Nanobody variants against an Actinomycetes thioesterase

The target is a thioesterase from Actinomycetes, possibly one domain of it: MRHEVTGADTAVSLGSGDVPVLATPRLIAWLEAATVRAAAPFTAPGRTTVGTEIRVRHLRATPVGGRVEVTAEAPAAEGRRLTFRVSAVDGAGELVADGEIHRVLVDRERFLASAPAAPAARPEGTEDSGNSKDSEG

The starting nanobody, numbered sequentially rather than by an antibody scheme, is: QVQLVESGGGLVQPGGSLRLSCAASGFTFSYAAMTWVRQAPGKGPEWIAVIEGDVIHPRTDSTKGRFTISRDNAKNTLYLQMTSLKPEDTALYYCAKENGLSAELDYRGPGTQVTVSS

In silico complex, binder last:
């Protein structure tokens, strides 16, 4: 999967740092997306995978306008757990990141039914979370 | 309080059969991924299989074709049907509930001993 770094992808823009280069959390999101594609052969109707553990080294800064290609290898399966080796390289072929990402096979309906119930309505002005582990899977 | 209690172990001759049961309480059994694990003396744990709903995820080849995991959600009970037992199957057998997200073991029972000997 190929990506070009935009101003919206920088650490300063995401609030994960104060420099205008590719944010580590954004790079991790791209790596997870590659694992979703690599997991497709392991799923069936009504079943999906959820991300559970991420161990990634971010080894090289990429400026705005830089290119990044992310790769996930076919996973090793142990029960419901899928383990992916992941990597990213820049447009010059230099290693940007490597690591390991875990996903778990789940039944979609049972997984969602086991989640905590939504909290009661809260006062106006509280920031609502749009980011959860399931949104990256 | 989560409780898992195994039963049905004992002494059996090679080639024999046993059915292990695991009575579960304190959680929504039908939602849980459940597993059987065995541990022989001086060895690490060996995961036999995981069942989630009706889907079985095998974990080990050593029991393939001989051991069948199943569940009865109306009785909150997990089963392991064991056939063609060998001396190598001698172990403490316990059931466990997996974490719904991580697939790590949340809870396990105390286990039931299976001994396969002449």
């Amino acid at each position: 999967m190929r990506h070009e770094v935009t101003g919206a992808d920088t650490a300063v823009s995401l609030g994960s740092g104060d420099v205008p280069v590719l944010a580590t959390p954004r790079l991790i999101a791209w790596l997870e997306a590659a694992t979703v594609r690599a997991a497709a052969p392991f799923t069936a109707p009504g079943r999906t995978t959820v991300g559970t553990e991420i161990r990634v080294r971010h080894l090289r800064a990429t400026p705005v306008g830089g290119r990044v290609e992310v790769t996930a290898e076919a996973p090793a399966a142990e029960g419901r757990r899928l383990t992916f080796r992941v990597s990213a390289v820049d447009g010059a072929g230099e290693l940007v990141a490597d690591g390991e990402i875990h996903r778990v096979l789940v039944d979609r309906e049972r997984f969602l039914a086991s989640a905590p119930a939504a909290p009661a309505a809260r006062p106006e002005g509280t920031e609502d979370s749009g980011n959860s582990k399931d949104s990256e899977g | 309080q989560v409780q898992l209690v195994e039963s049905g172990g004992g002494l059996v001759q090679p080639g024999g059969s046993l059915r292990l049961s695991c009575a579960a309480s304190g959680f929504t059994f039908s939602y849980a991924a459940m597993t059987w694990v065995r541990q022989a003396p001086g060895k690490g744990p060996e995961w036999i299989a995981v069942i989630e709903g009706d889907v079985i995820h095998p974990r080990t080849d050593s029991t393939k074709g001989r051991f069948t995991i199943s569940r009865d959600n109306a009785k909150n009970t997990l089963y392991l049907q064991m056939t063609s037992l060998k001396p190598e199957d001698t172990a403490l057998y316990y059931c466990a509930k997996e974490n719904g997200l991580s697939a790590e073991l949340d809870y396990r029972g105390p286990g039931t001993q299976v001994t396969v000997s002449s």

Every structure and change in binding described here is a computer prediction, not a measurement.

Trial 1. The edit E52G removes a side chain from the binder's CDR2 loop. E52 forms a salt bridge with target R47, rests against target R80 and V106, and hydrogen-bonds to the backbone of target D107. Predicted affinity falls, and the starting design remains the running best. The variant has no reliable modelled position on the target, but glycine cannot pair with an arginine, so the lost charge is a likely cause.

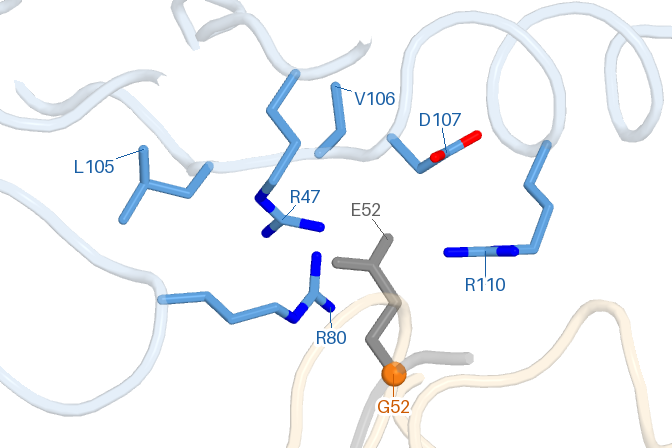
E52G is laid onto the earlier design's pose near target R47, R80, V106 and D107, with the old side chain gray, the new residue orange and the target's residues blue. Each close-up shows one of several predicted models, with close polar atoms joined by dashes; the text counts only contacts that most of the models share.

Trial 2. V50A and V55A shorten two CDR2 valines: binder V50 touches target R80, and binder V55 touches target R47. Together the edits are predicted to destabilize the complex and are dropped. The new arrangement is uncertain. Alanine may be too short to cover the hydrocarbon stems of these arginines, though neither edit is tested alone.

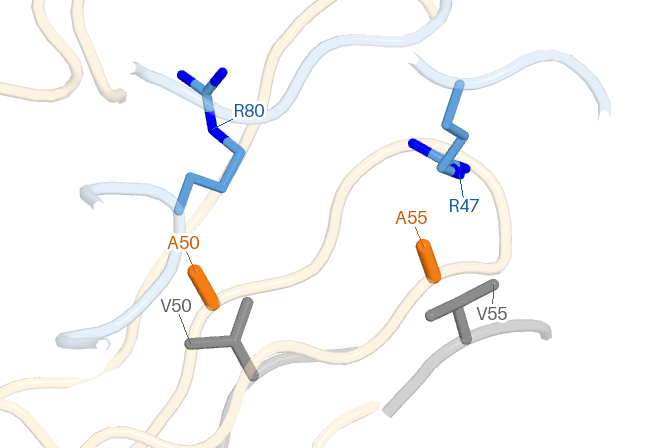
Binder edits V50A and V55A are shown with target R47 and R80.

Trial 3. Y31L changes a CDR1 tyrosine that lies against target R110 and A113, while E98D shortens a CDR3 glutamate that forms a salt bridge with target R80. Predicted affinity falls, so neither is kept. No dependable pose emerges. The shorter acid may struggle to reach its partner, or leucine may replace the flat ring poorly; this trial cannot separate the two.

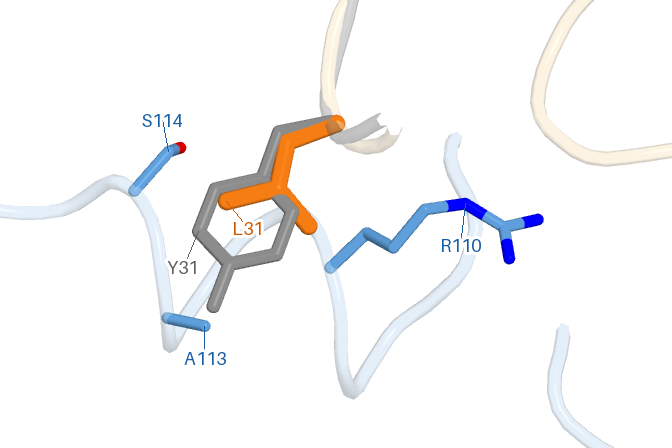
Y31L is laid onto the earlier design's pose beside target R110, A113 and S114.

Trial 4. A103S adds a hydroxyl to a CDR3 alanine that sits against target V104. The edit is predicted to destabilize the complex, leaving the starting design as the running best. The serine's contacts cannot be assigned with confidence. A plausible reason is that a hydroxyl pressed against valine gives up water without gaining a hydrogen bond in return.

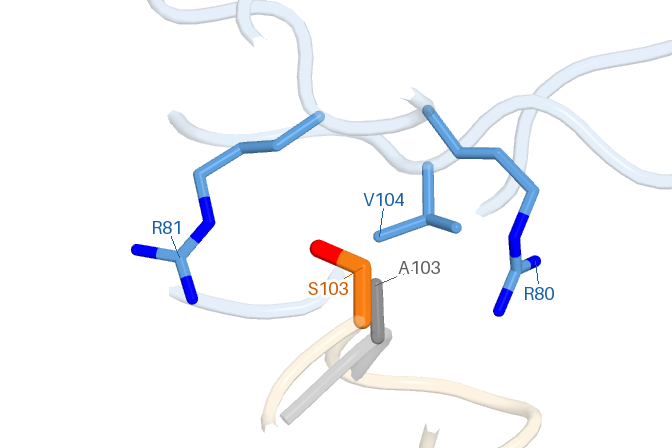
A103S is shown with target R80, R81 and V104.

Trial 5. L101F puts an aromatic ring in CDR3 where leucine contacts target V50, T52 and F111. Predicted affinity rises, and this variant becomes the running best. F101 meets the same residues, while binder G100 gains a backbone hydrogen bond to target R80 and binder E52 loses its packing against that arginine. The larger, flatter side chain probably fills this mostly nonpolar patch more fully.

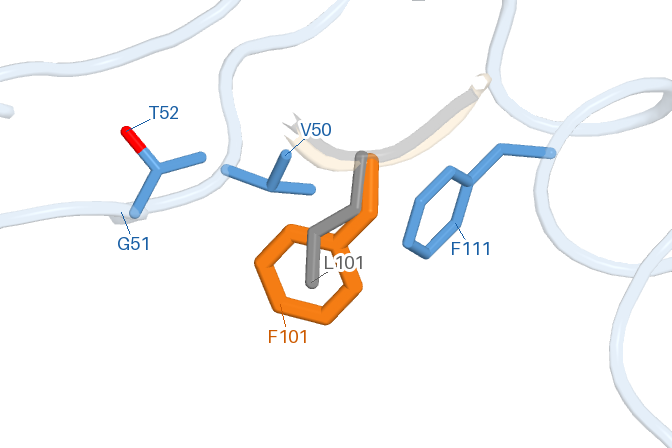
L101F is shown among target V50, G51, T52 and F111.

Trial 6. G100Y adds a large side chain at the neighbouring CDR3 position, where glycine offers only its backbone hydrogen bond to target R80. Predicted affinity rises sharply, and the running best now carries both Y100 and F101. The tyrosine keeps that bond, nestles against target R80, V106, R110 and F111, and hydrogen-bonds to the backbone of target D107. Binder E52 regains target R80 and adds a salt bridge to target R110, although packing is lost between binder Y31, E52 and V55 and target A113, V106 and R47, respectively. Tyrosine seems to suit this site because its ring can cover nonpolar surface and arginine stems while its hydroxyl reaches a polar partner.

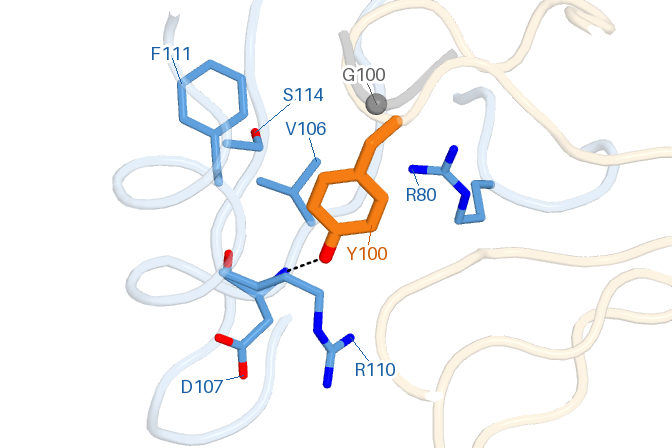
G100Y is shown with target R80, V106, D107, R110 and F111.

Trial 7. Y100P substitutes proline for the tyrosine that contacts target R80, V106, D107, R110 and F111. The edit is predicted to destabilize the complex greatly and is discarded. Proline retains only a backbone contact with target R80, and binder E52 loses its salt bridge to target R110. Binder H57 picks up contacts with target R47 and L105, apparently too little to make up for the missing aromatic side chain.

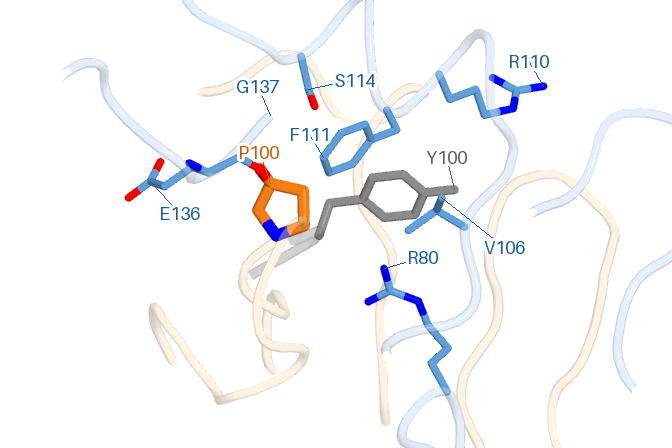
Y100P is shown with target R80, V106, R110 and F111.

Trial 8. Y100L exchanges the same tyrosine, with its broad packing and its bond to target D107, for a branched hydrophobic residue. Predicted affinity falls steeply, so Y100 stays. Leucine preserves the backbone bond to target R80 but packs only against target F111. Binder E52 trades its bridge to target R110 for contact with target V106, and binder F101 loses target T52. Hydrophobicity alone appears insufficient without tyrosine's reach and shape.

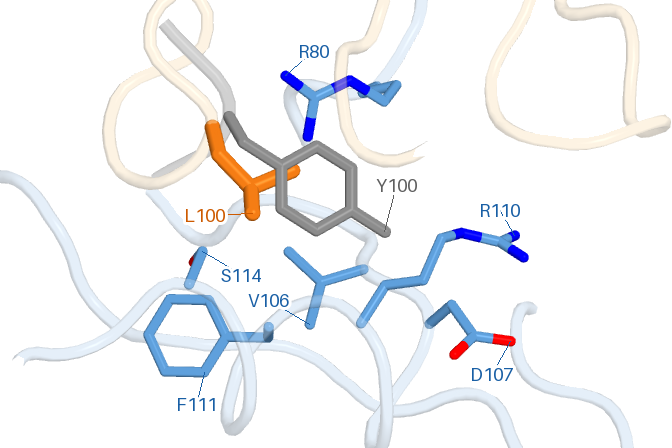
Y100L is shown beside target R80, V106, D107, R110 and F111.

Trial 9. F29I alters a CDR1 residue with no consistent target contact, and Y100G strips away the ring lying among target R80, V106, R110 and F111. The pair is predicted to destabilize the complex strongly and is not carried forward. The binder can no longer be placed reliably. Undoing the gain of trial 6 probably explains much of this, but F29I may contribute, since the otherwise identical design from trial 5 has a defined pose.

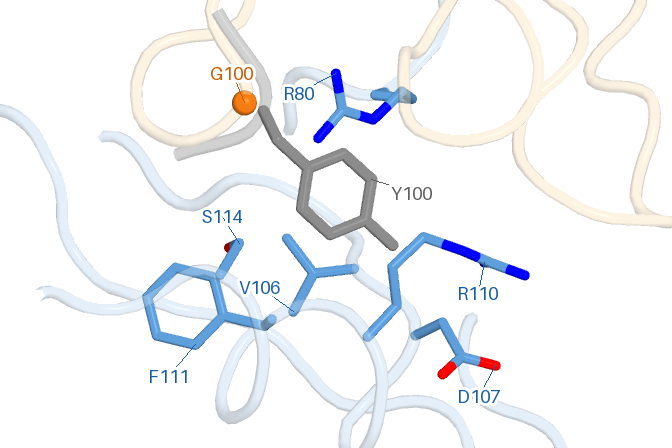
Y100G is shown with target R80, V106, D107, R110 and F111.

Trial 10. Y31V replaces a CDR1 tyrosine that now only grazes target R110, and S102G replaces a CDR3 serine with a backbone hydrogen bond to target R81. There is a large fall in predicted affinity, and the running best is unchanged. No trustworthy pose results, and the modest old contacts do not explain so large an effect. Glycine might loosen CDR3, or valine might reshape CDR1.

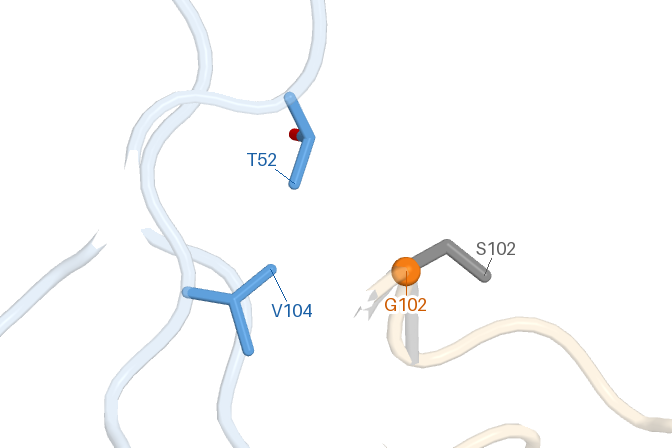
S102G is shown near target T52 and V104.

Trial 11. Y100Q places a flexible, polar side chain where tyrosine packs against target R80, V106, R110 and F111 and bonds to target D107. Predicted affinity falls far below that of the running best. Glutamine only brushes target R80, V106, R110, F111 and S114. The packing lost elsewhere in trial 6 returns, but the bridge from binder E52 to target R110 disappears. The ability to hydrogen-bond seems to be of little use here without a ring to fill the space.

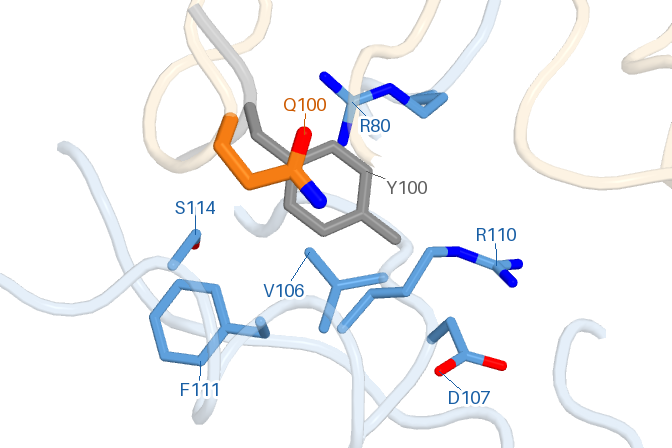
Y100Q is shown among target R80, V106, R110, F111 and S114.

Trial 12. E52N puts a shorter, neutral amide in place of the CDR2 glutamate that bridges target R47 and R110 and touches target R80. The edit is predicted to destabilize the complex severely, so E52 is retained. The new contacts are unresolved. As with glycine in trial 1, the likely problem is the absence of a negative charge between positively charged side chains.

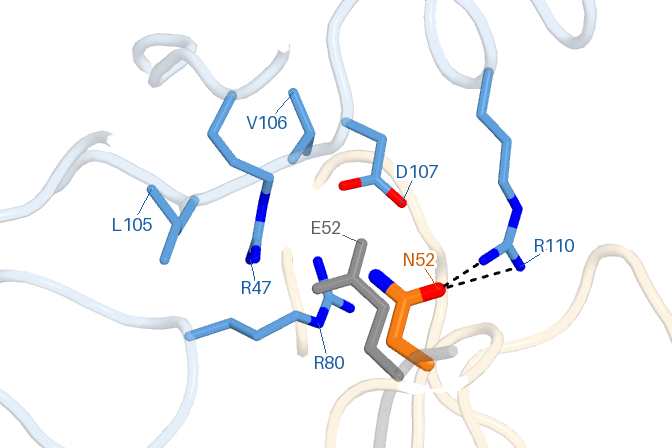
E52N is shown with target R47, R80 and R110.

Trial 13. G53E introduces an acid at the next CDR2 position, where glycine makes only glancing contact with target R110. Predicted affinity falls sharply, and the edit is dropped. The model gives no firm placement for this variant. Although a nearby arginine could attract glutamate, there may be no room for a side chain, or the loop may need backbone angles that glycine adopts most easily.

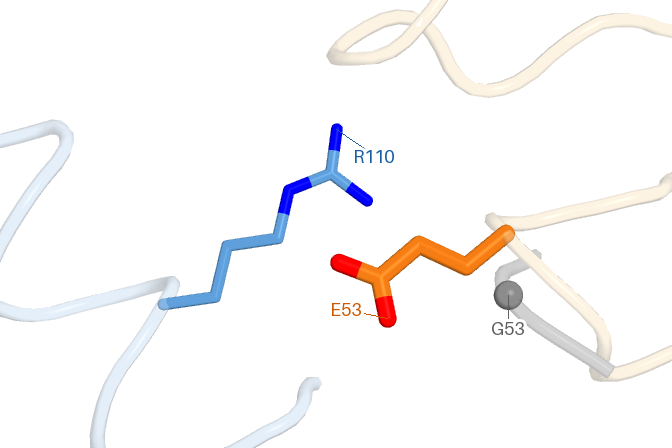
G53E is shown beside target R110.

Trial 14. E52S removes the acid that pairs with target R47 and R110, while Y100F removes the hydroxyl from the tyrosine that bonds to the backbone of target D107. The combination is predicted to destabilize the complex greatly, and the running best stands. The resulting geometry is in doubt. Trial 12 suggests that losing the charge could be enough by itself, so the value of the tyrosine hydroxyl remains unsettled.

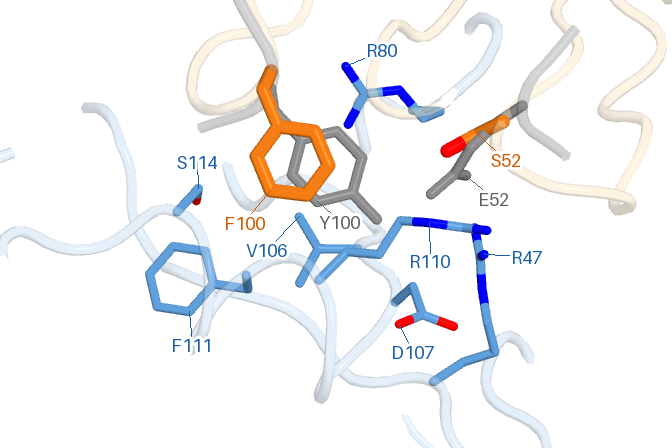
E52S and Y100F are shown with target R47, R80, D107, R110 and F111.

Trial 15. Y31Q swaps the CDR1 tyrosine that lightly touches target R110 for glutamine. Predicted affinity is essentially unchanged, and the running best keeps Y31. Glutamine forms a hydrogen bond to target R110, but binder E52, R59 and S102 lose contacts with target R80, G79 and R81, respectively. The gain and losses may cancel, and the ring at position 31 appears dispensable in this setting.

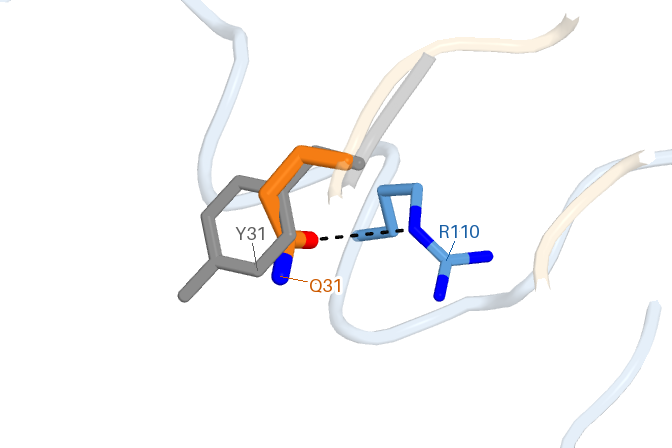
Y31Q is shown next to target R110.

Trial 16. E52D shortens the CDR2 acid that bridges target R47 and R110 and touches target R80. With it, N99D adds a charge at a CDR3 position that makes a backbone hydrogen bond to target R80. The edits are predicted to stabilize the complex, and both enter the running best. D52 keeps the glutamate's contacts and adds a backbone hydrogen bond to target R47, while D99 keeps its backbone bond. Binder V55 again meets target R47, and binder Y100 gains a hydrogen bond to target R110. The shorter acid may draw CDR2 closer, and the extra charge may complement this arginine-rich surface, but neither edit can be credited alone.

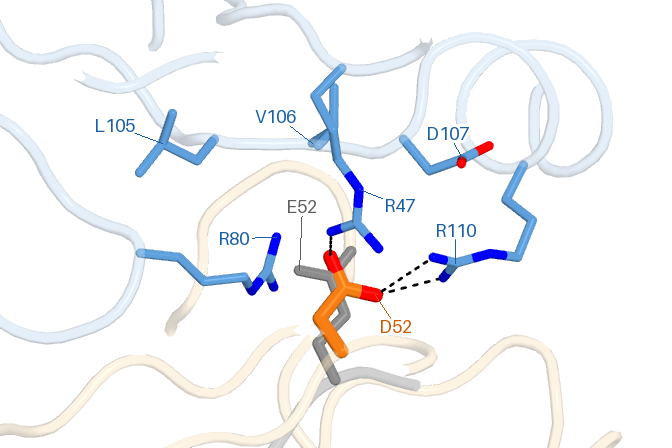
E52D is shown with target R47, R80 and R110.

The best design overall carries E52D, N99D, G100Y and L101F. Its interface is modelled with confidence, and its predicted affinity is far above that of the start.

Its sequence is: QVQLVESGGGLVQPGGSLRLSCAASGFTFSYAAMTWVRQAPGKGPEWIAVIDGDVIHPRTDSTKGRFTISRDNAKNTLYLQMTSLKPEDTALYYCAKEDYFSAELDYRGPGTQVTVSS

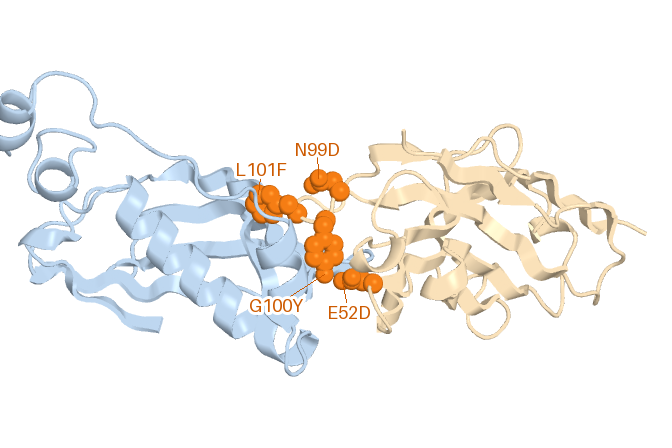
The whole final complex is shown with the target pale blue, the binder pale orange and the side chains that differ from the start as orange spheres.

Against this target, the predictions favor aromatic residues in CDR3 supported by well-placed acids. Binder position 100 does best with tyrosine, which lies among target R80, V106, R110 and F111 and reaches the backbone of target D107. At position 101, phenylalanine is preferred over leucine against target V50, T52 and F111. Position 52 calls for an acid between target R47 and R110, with aspartate favored when accompanied by D99. In the final model, binder D54 and E98 also form salt bridges with target R47 and R80, respectively, though their separate contributions are untested. Position 31 tolerates either tyrosine or glutamine.

The predictions disfavor neutral residues at binder position 52, and glycine, proline, leucine or glutamine at 100. They also argue against serine at 103, where alanine faces target V104, and against trimming binder V50 and V55 together. Negative charge is favored only where it fits: glutamate in place of binder G53 sharply lowers predicted affinity, even with a target arginine close by.